An isoleucine on a strand of the target, a HAD family hydrolase from the Terrabacteria group, offered a binder two things at once: a backbone to hydrogen-bond with and a greasy side chain to lean against. The binder here was a nanobody. All structures and outcomes below were computed rather than measured, and real binding may differ.

Target sequence: MDKFQSLPDNLPKVERMRPEIEAIFIDLGNTMRVLVKDEAHQSQARKKIAELVGSQESPEELCQRIDEGYKTYRKWAFQTMIEAPESELWSRWLLPEYPAEQLAPIAAELTYQFRQSNGRRELQKDARQVVVELDRRGYRLGIISNVISSKEIPDWLEADGFSPYFKSVILSSLLGRRKPDPEVYWEAARRIGVVPEKCVYVGDNPARDVVGTRDAGFGMIILLMNAQALAKDPPKGETMPDLIIHGFSELLDVFPGR

Starting nanobody: QVQLQESGGGTVQPGGSLKLSCSAAPEISLDRSTRGWFRQAPGQEREFVAGIIPKFDLTYYADSVKGRFTISRDNAMNAVYLQMNSVKAEDTAVYYCAASELLTFTPEEEFFDYWGQGTQVTVSS

Predicted complex (target, then binder):
């Protein structure tokens, strides 16, 4: 992996021998997309959840109980590295007082609305241009994300015109496994047809995104962290990535092309 | 305390060239650090000029110097250089080299842990 040479001569130098990267996997949360508070959007989602289950409670009271169940679920999911099927998520943790046979057929829509109740997602600055350009440069692009909704990301990729660019999309809700389980990264590499040593992961979280990726044998690990995130959670020891970038467009400096 | 030492400053005519050098103590190795050049003109805040992540041969520049300045490294000397070409009056400043233990694209001086004493560059006609 550290077999590249450099021969400085009024940079950029004679072709540098970094690991031959063929595939770039990108995280969604705090990497390709950001969560934005939007009271109207969130309120409508809470109302939709209450309507879907036929609740007589206010949407806010119902969603407060759902939020409490989700905290318990997150602890379990973190411990096990399992992403439960949506029907089980709702019947076991989020609304256990409702009959499972009532929740199962609407679980995907409930999960989608629950995600909307937490905020609206927006594309990171420059992310579209970077994705399009990396694809044009010949890199195979993929997504690896922990996300409880089975429909949100596939629907979004299609609606926003990203489907042609991502050749491997690993979502915990569809795989049943979560980062940092190395199986997540191995499956991503397998589906994109590139050995792990020629894959890059771009994430945002030192503890979650570095160790699992390194355990999986990925060739390079990049964290997108601004100054505030670095001050709050500086990488160190085993959580040290290969490179830290502050803006999504810096990937174009790192990956100049085939 | 680990030291960085600049050299190569001086007076140069507009449109001319000058090469700055920054050596570092062995404890700050090129392959485990980000190196940068900053400058401070009289009455101004210190500003980023150029940076290099030597391990990956990645360089980055302030817009004001892009295309005119080149940052490079010398493994044998554990040093980085700033080649200043087509210099302008606006380039007159004290130039500081800096190093960080994080491998990062950063123009933010708070992420650089080690600083040199500075070397004066004066562009005068």

Numbering runs sequentially along each chain, not by an antibody scheme. That isoleucine, Ile244, made backbone hydrogen bonds with Leu103 and Thr104 of the nanobody's CDR3. Around them, the binder's Leu102, Phe105 and Phe111 rested on the target, as did Ile53, Phe56 and Leu58 of CDR2. Each design was built from and compared with the best so far, called the reference.

The first design combined I53L, F56T and T104S, and its predicted affinity was compromised. In the reference, Ile53 had touched the target's Leu243, Phe56 had covered its Met220 and Asp242, and Thr104 had hydrogen-bonded to its Ile244 and His246. The variant could not be placed reliably. Losing the aromatic ring may have mattered, but the three swaps could not be separated.

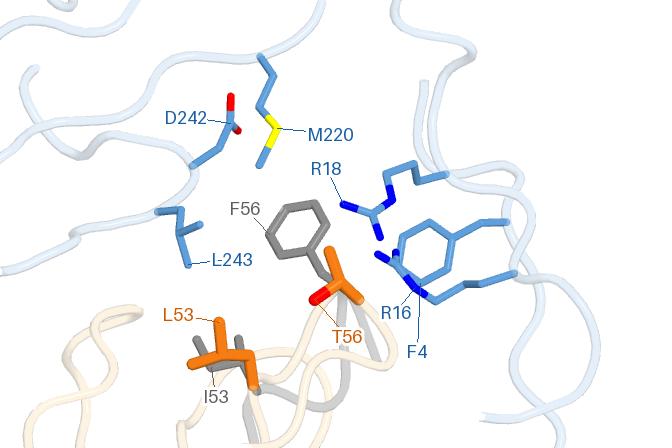
F56T and I53L overlaid on the earlier pose near target Met220, Asp242 and Leu243, with old side chains gray, new ones orange and target residues blue. Only one of the repeated predictions is pictured each time, with dashes for its possible hydrogen bonds; the discussion ignores those that don't recur across predictions.

The T104L and F105Q variant was expected to bind worse. Leucine lacked the hydroxyl behind Thr104's hydrogen bonds, and glutamine replaced a ring that had lain against the target's Ile245, Glu250 and Val254. No dependable binding mode emerged, and either loss could have been responsible.

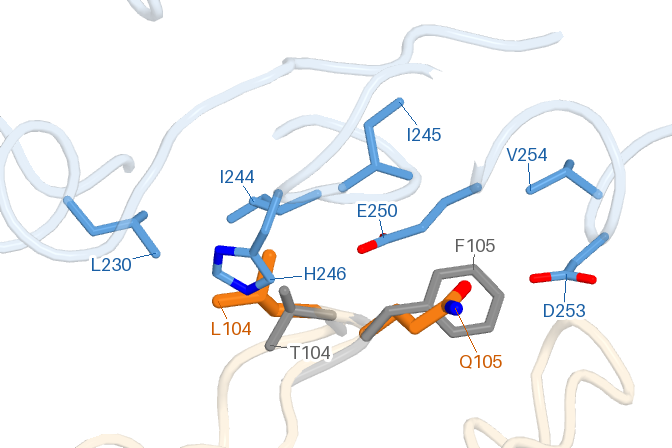
F105Q and T104L on the earlier pose, near target Ile244, His246, Glu250 and Val254.

With E101R and F111L in CDR3, modelled binding outperformed the reference. Binder position 101 had no lasting target contact before or after. Phe111 had touched Ala227 and Leu230 of the target, whereas the smaller leucine kept only Leu230, a natural hydrophobic partner. These contacts did not explain the gain. Both swaps were carried forward.

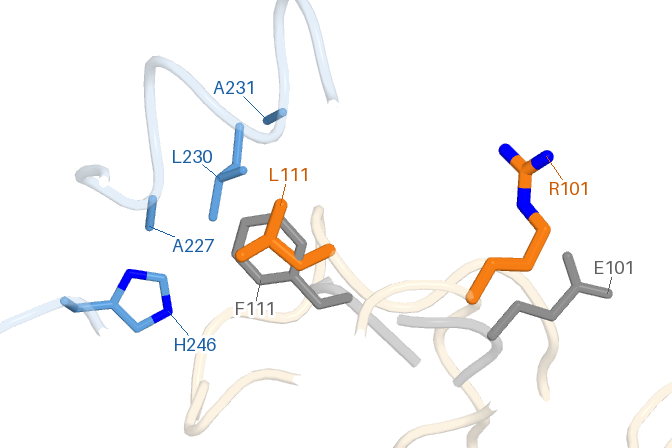
F111L and E101R, with target Ala227, Leu230 and Ala231.

Together, L103F and T104L greatly hindered predicted binding. The binder's Leu103 had sat against target Leu243 while pairing its backbone with Ile244, and Thr104 had added two hydrogen bonds next door. The variant found no convincing position, perhaps because the larger side chains fitted poorly so close to the strand.

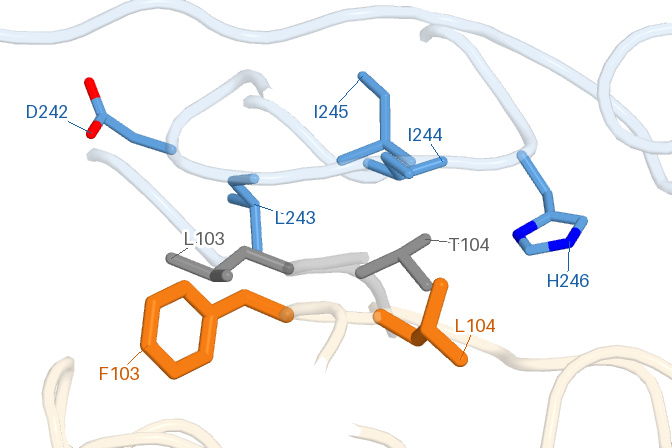
L103F and T104L beside target Leu243, Ile244 and His246.

For T104I alone, computed affinity was essentially unaltered. Isoleucine still leaned on the target's Ile244 but gave up both of threonine's hydrogen bonds. The nanobody shifted: its Phe105 paired backbones with target Ile244 and His246, and its Glu108 bonded to the Ala227 backbone, while packing from Leu103 to Leu243 and from Phe105 to Val254 disappeared. Gains apparently balanced losses, and the swap was not kept.

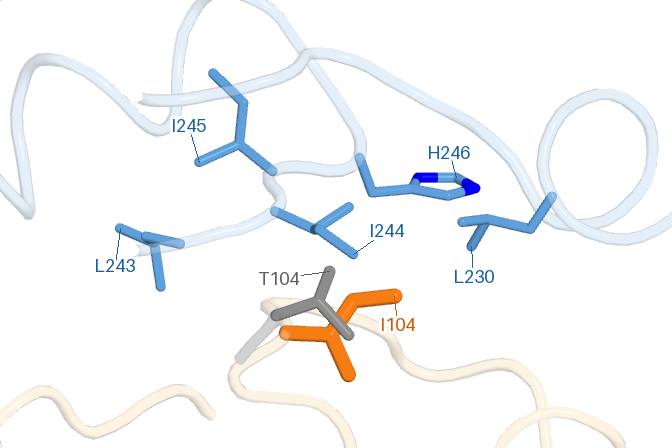
T104I beside target Ile244 and His246.

The design carrying L30S, L102G and F105R was predicted to bind far worse. Leu30 in CDR1 had had no steady partner, but Leu102 had lain on the target's Met240 and Ile244, and Phe105 on its Ile245, Glu250 and Val254. No new contacts could be assigned with confidence. Glycine removes side-chain packing and loosens a backbone, which may have unsettled CDR3.

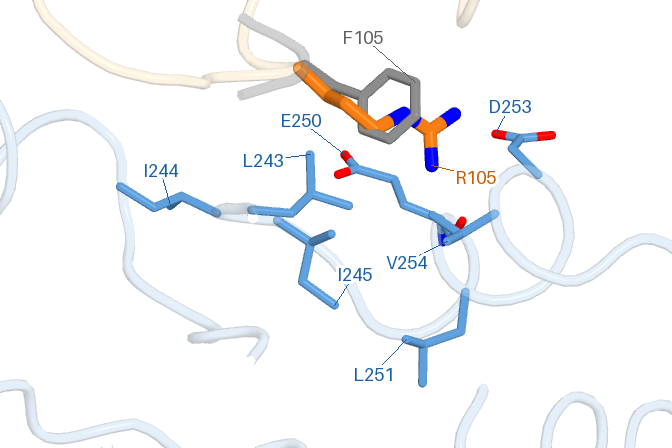
F105R on the earlier pose, near target Glu250, Asp253 and Val254.

With L102I, T104I and F105R, modelled binding far outperformed the reference. Ile102 kept hold of the target's Met240, and Ile104 nestled against its Ile244 and His246. Arg105 paired backbones with Ile244 and formed salt bridges with Glu250 and Asp253 on a target helix. The binder's Thr106 gained a hydrogen bond to His246, while its Ile53 and Leu103 eased off Leu243.

Matching a positive side chain to an acidic patch was a plausible source of the gain, although no design isolated it. The same arginine had just appeared in a much poorer design, so its context evidently mattered. All three swaps entered the reference.

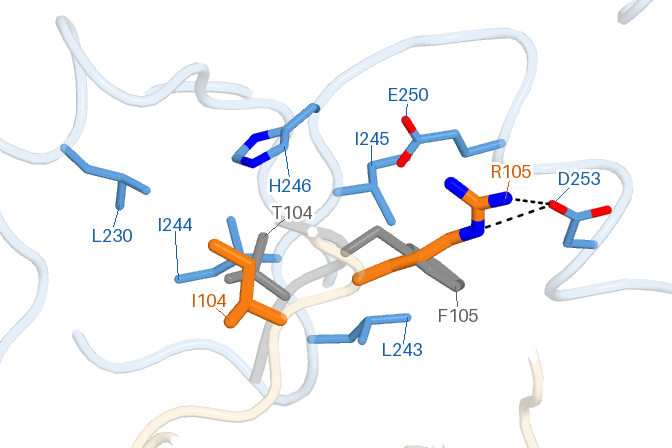
F105R and T104I with target Ile244, His246, Glu250 and Asp253.

P54A was binding-neutral in the prediction. Neither proline nor alanine at this CDR2 position held a steady target contact, so the rigid proline ring seemed dispensable. The reference stayed as it was.

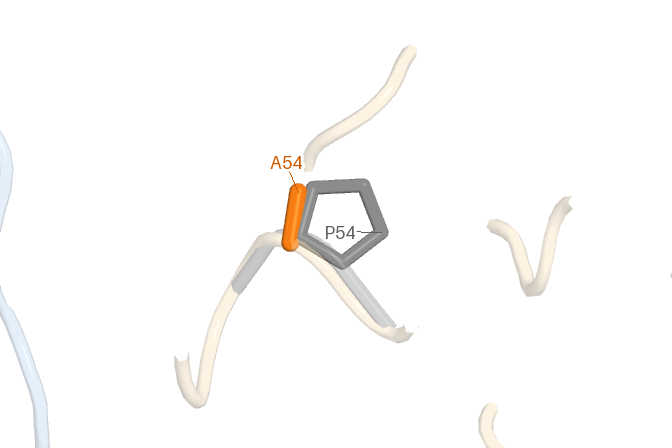
P54A, with the old binder laid onto the new pose and no target residue near enough to draw.

For F56R, predicted affinity was severely compromised. The binder's Phe56 had spread across the target's Arg18, Met220, Asp242 and Leu243, and with arginine no trustworthy complex was found. This single swap suggested that the patch preferred a broad nonpolar face. A positive charge might have paired with Asp242, but would also have faced Arg18 and two hydrophobic side chains.

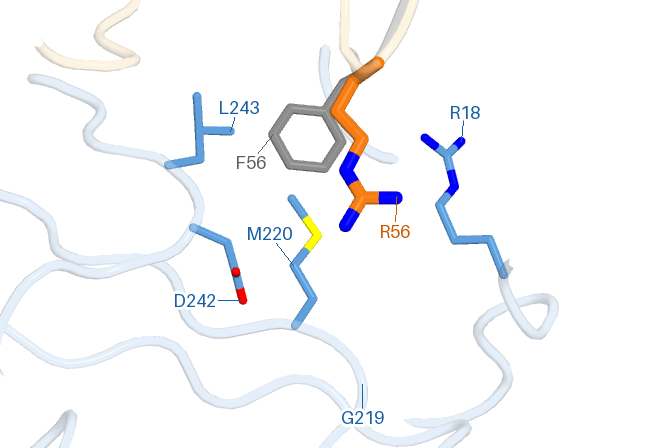
F56R on the earlier pose, among target Arg18, Met220, Asp242 and Leu243.

The L103F and I104L variant was expected to bind far worse. Leu103 had supplied a backbone bond to target Ile244, and Ile104 had rested on Ile244 and His246. The variant could not be positioned with confidence. Leucine is as greasy as isoleucine but branches farther from the backbone, so shape at 104, or bulk at 103, was a possible cause.

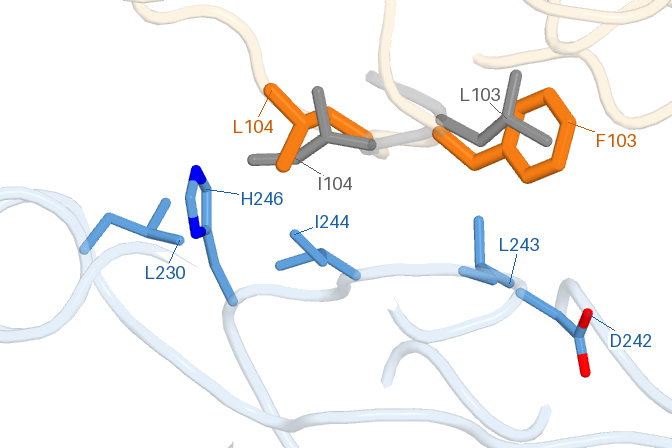
I104L and L103F on the earlier pose, by target Leu243, Ile244 and His246.

With I102G, I104L and L111F, computed binding fell far below the reference, and the placement became uncertain. The swaps removed the side chain touching target Met240, reshaped the one on Ile244 and His246, and enlarged the one on Leu230. Every design with glycine at 102 or leucine at 104 had lost ground, though neither had been tried alone.

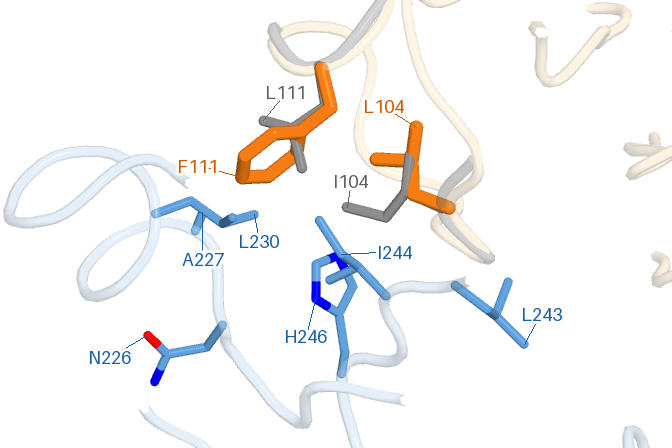
I104L and L111F on the earlier pose, near target Leu230, Ile244 and His246.

The combination of I53T, L103N and L111M strongly hindered modelled binding. Ile53 had only grazed the target's Leu243, Leu103 had bonded to its Ile244 backbone, and Leu111 had touched its Leu230. No reliable arrangement replaced these contacts. Asparagine can make the same backbone bond, so added polarity near a hydrophobic strand was one possible explanation.

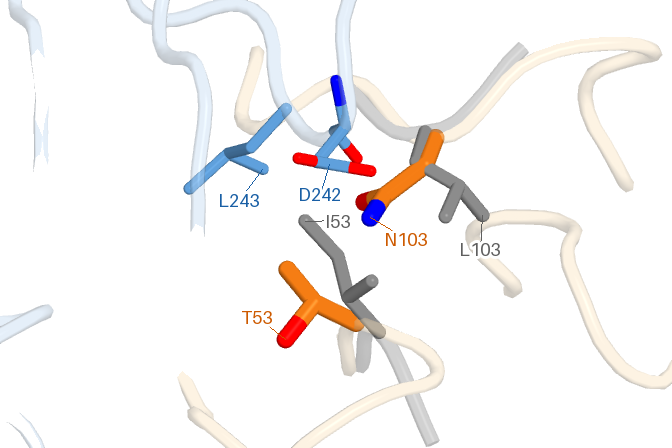
L103N and I53T on the earlier pose, by target Asp242 and Leu243.

For K55R in CDR2, predicted affinity was reduced. Lysine had brushed the target's Arg18, whereas arginine, in a shifted complex, skimmed its Glu15, Arg16 and Met17. The charge was conserved, and such faint contacts did not account for the loss.

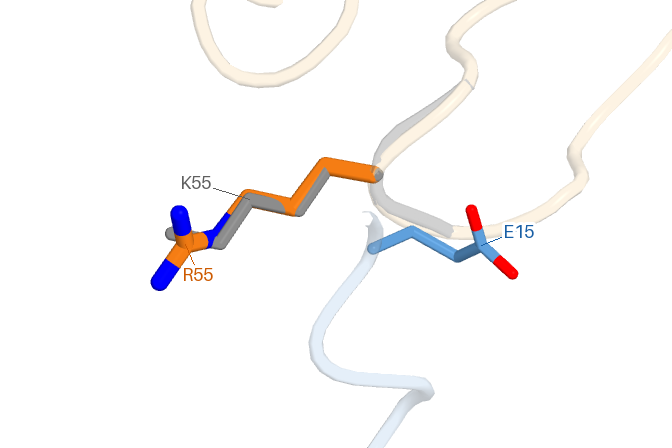
K55R near target Glu15, with the old binder laid onto the new pose.

The D31L and P54A variant was expected to bind about as well as the reference. These binder positions, in CDR1 and CDR2, went from no steady contact to a glancing one with target Met17. That was apparently too little to matter, and neither swap was retained.

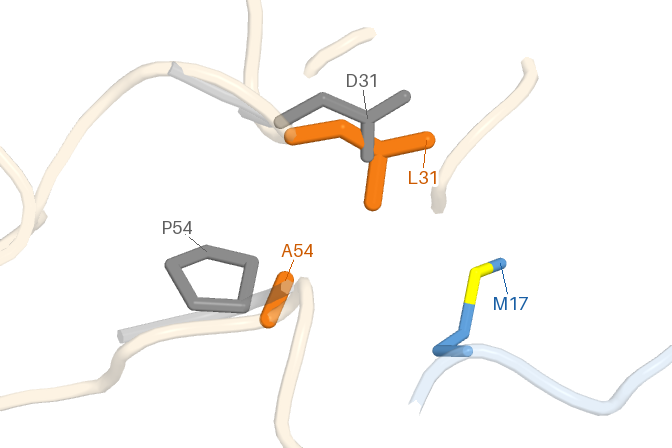
D31L and P54A near target Met17.

With I104S, modelled binding outperformed the reference. Isoleucine had offered only packing against the target's Ile244 and His246. Serine still touched Ile244 and hydrogen-bonded to both its backbone and His246, as the original threonine had. The nanobody shifted, returning its Leu103 to target Leu243 and drawing its Leu58 off Val254. Its Arg105 left Glu250 and the Ile244 backbone to settle against Asp253.

The restored hydrogen bonds probably helped, although threonine and isoleucine had tied earlier, so serine's smaller size or its changed neighbours may also have counted. This design became the reference.

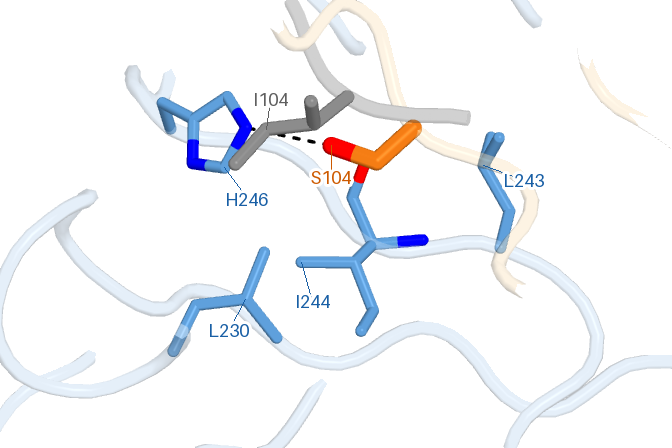
I104S with target Leu243, Ile244 and His246.

Together, R101L and R105N greatly hindered predicted binding. Arg101 had merely brushed target Met240, and leucine held no steady contact. Arg105 had lain along the target's Asp253 in a salt bridge, whereas the shorter, neutral asparagine hydrogen-bonded to Glu250. The binder's Thr106 gained packing on His246, but this did not compensate. The lost salt bridge was the likelier cause, though both swaps removed positive charge.

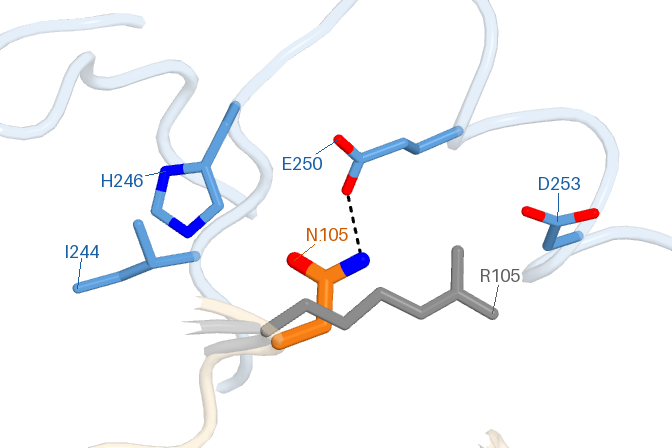
R105N near target His246, Glu250 and Asp253.

The best design was therefore the one produced by I104S. It differed from the start by E101R, L102I, T104S, F105R and F111L, all in CDR3, and was predicted to bind far better, with a confidently modelled interface.

Final nanobody: QVQLQESGGGTVQPGGSLKLSCSAAPEISLDRSTRGWFRQAPGQEREFVAGIIPKFDLTYYADSVKGRFTISRDNAMNAVYLQMNSVKAEDTAVYYCAASRILSRTPEEELFDYWGQGTQVTVSS

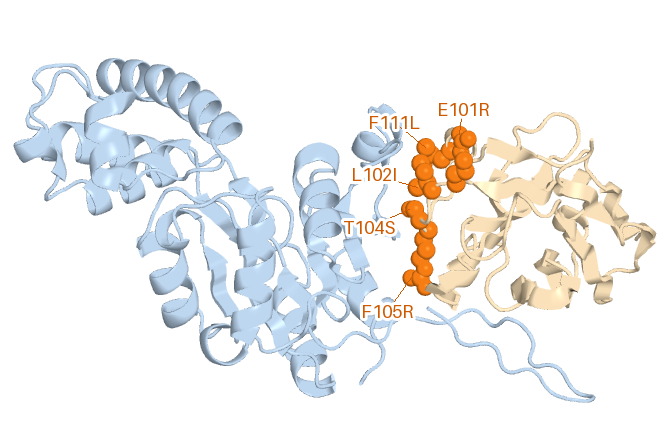
The whole final complex, with the target pale blue, the binder pale orange and side chains that differ from the start as orange spheres.

The predictions favored a binder that gripped the target's strand at Ile244, through the backbone of Leu103 and a small hydroxyl side chain at 104 that also reached His246. They favored a long, positive residue at binder position 105, facing target Asp253. Hydrophobic side chains completed the interface: Phe56 on the target's Met220 and Leu243, Leu58 and Leu103 on its Leu243, Ile102 on its Pro234 and Met240, and Leu111 on its Leu230.

They disfavored arginine at binder positions 55 and 56, each tested alone. Less certainly, because these came only in combinations, they disfavored glycine at 102, phenylalanine or asparagine at 103, leucine at 104 and a neutral amide at 105.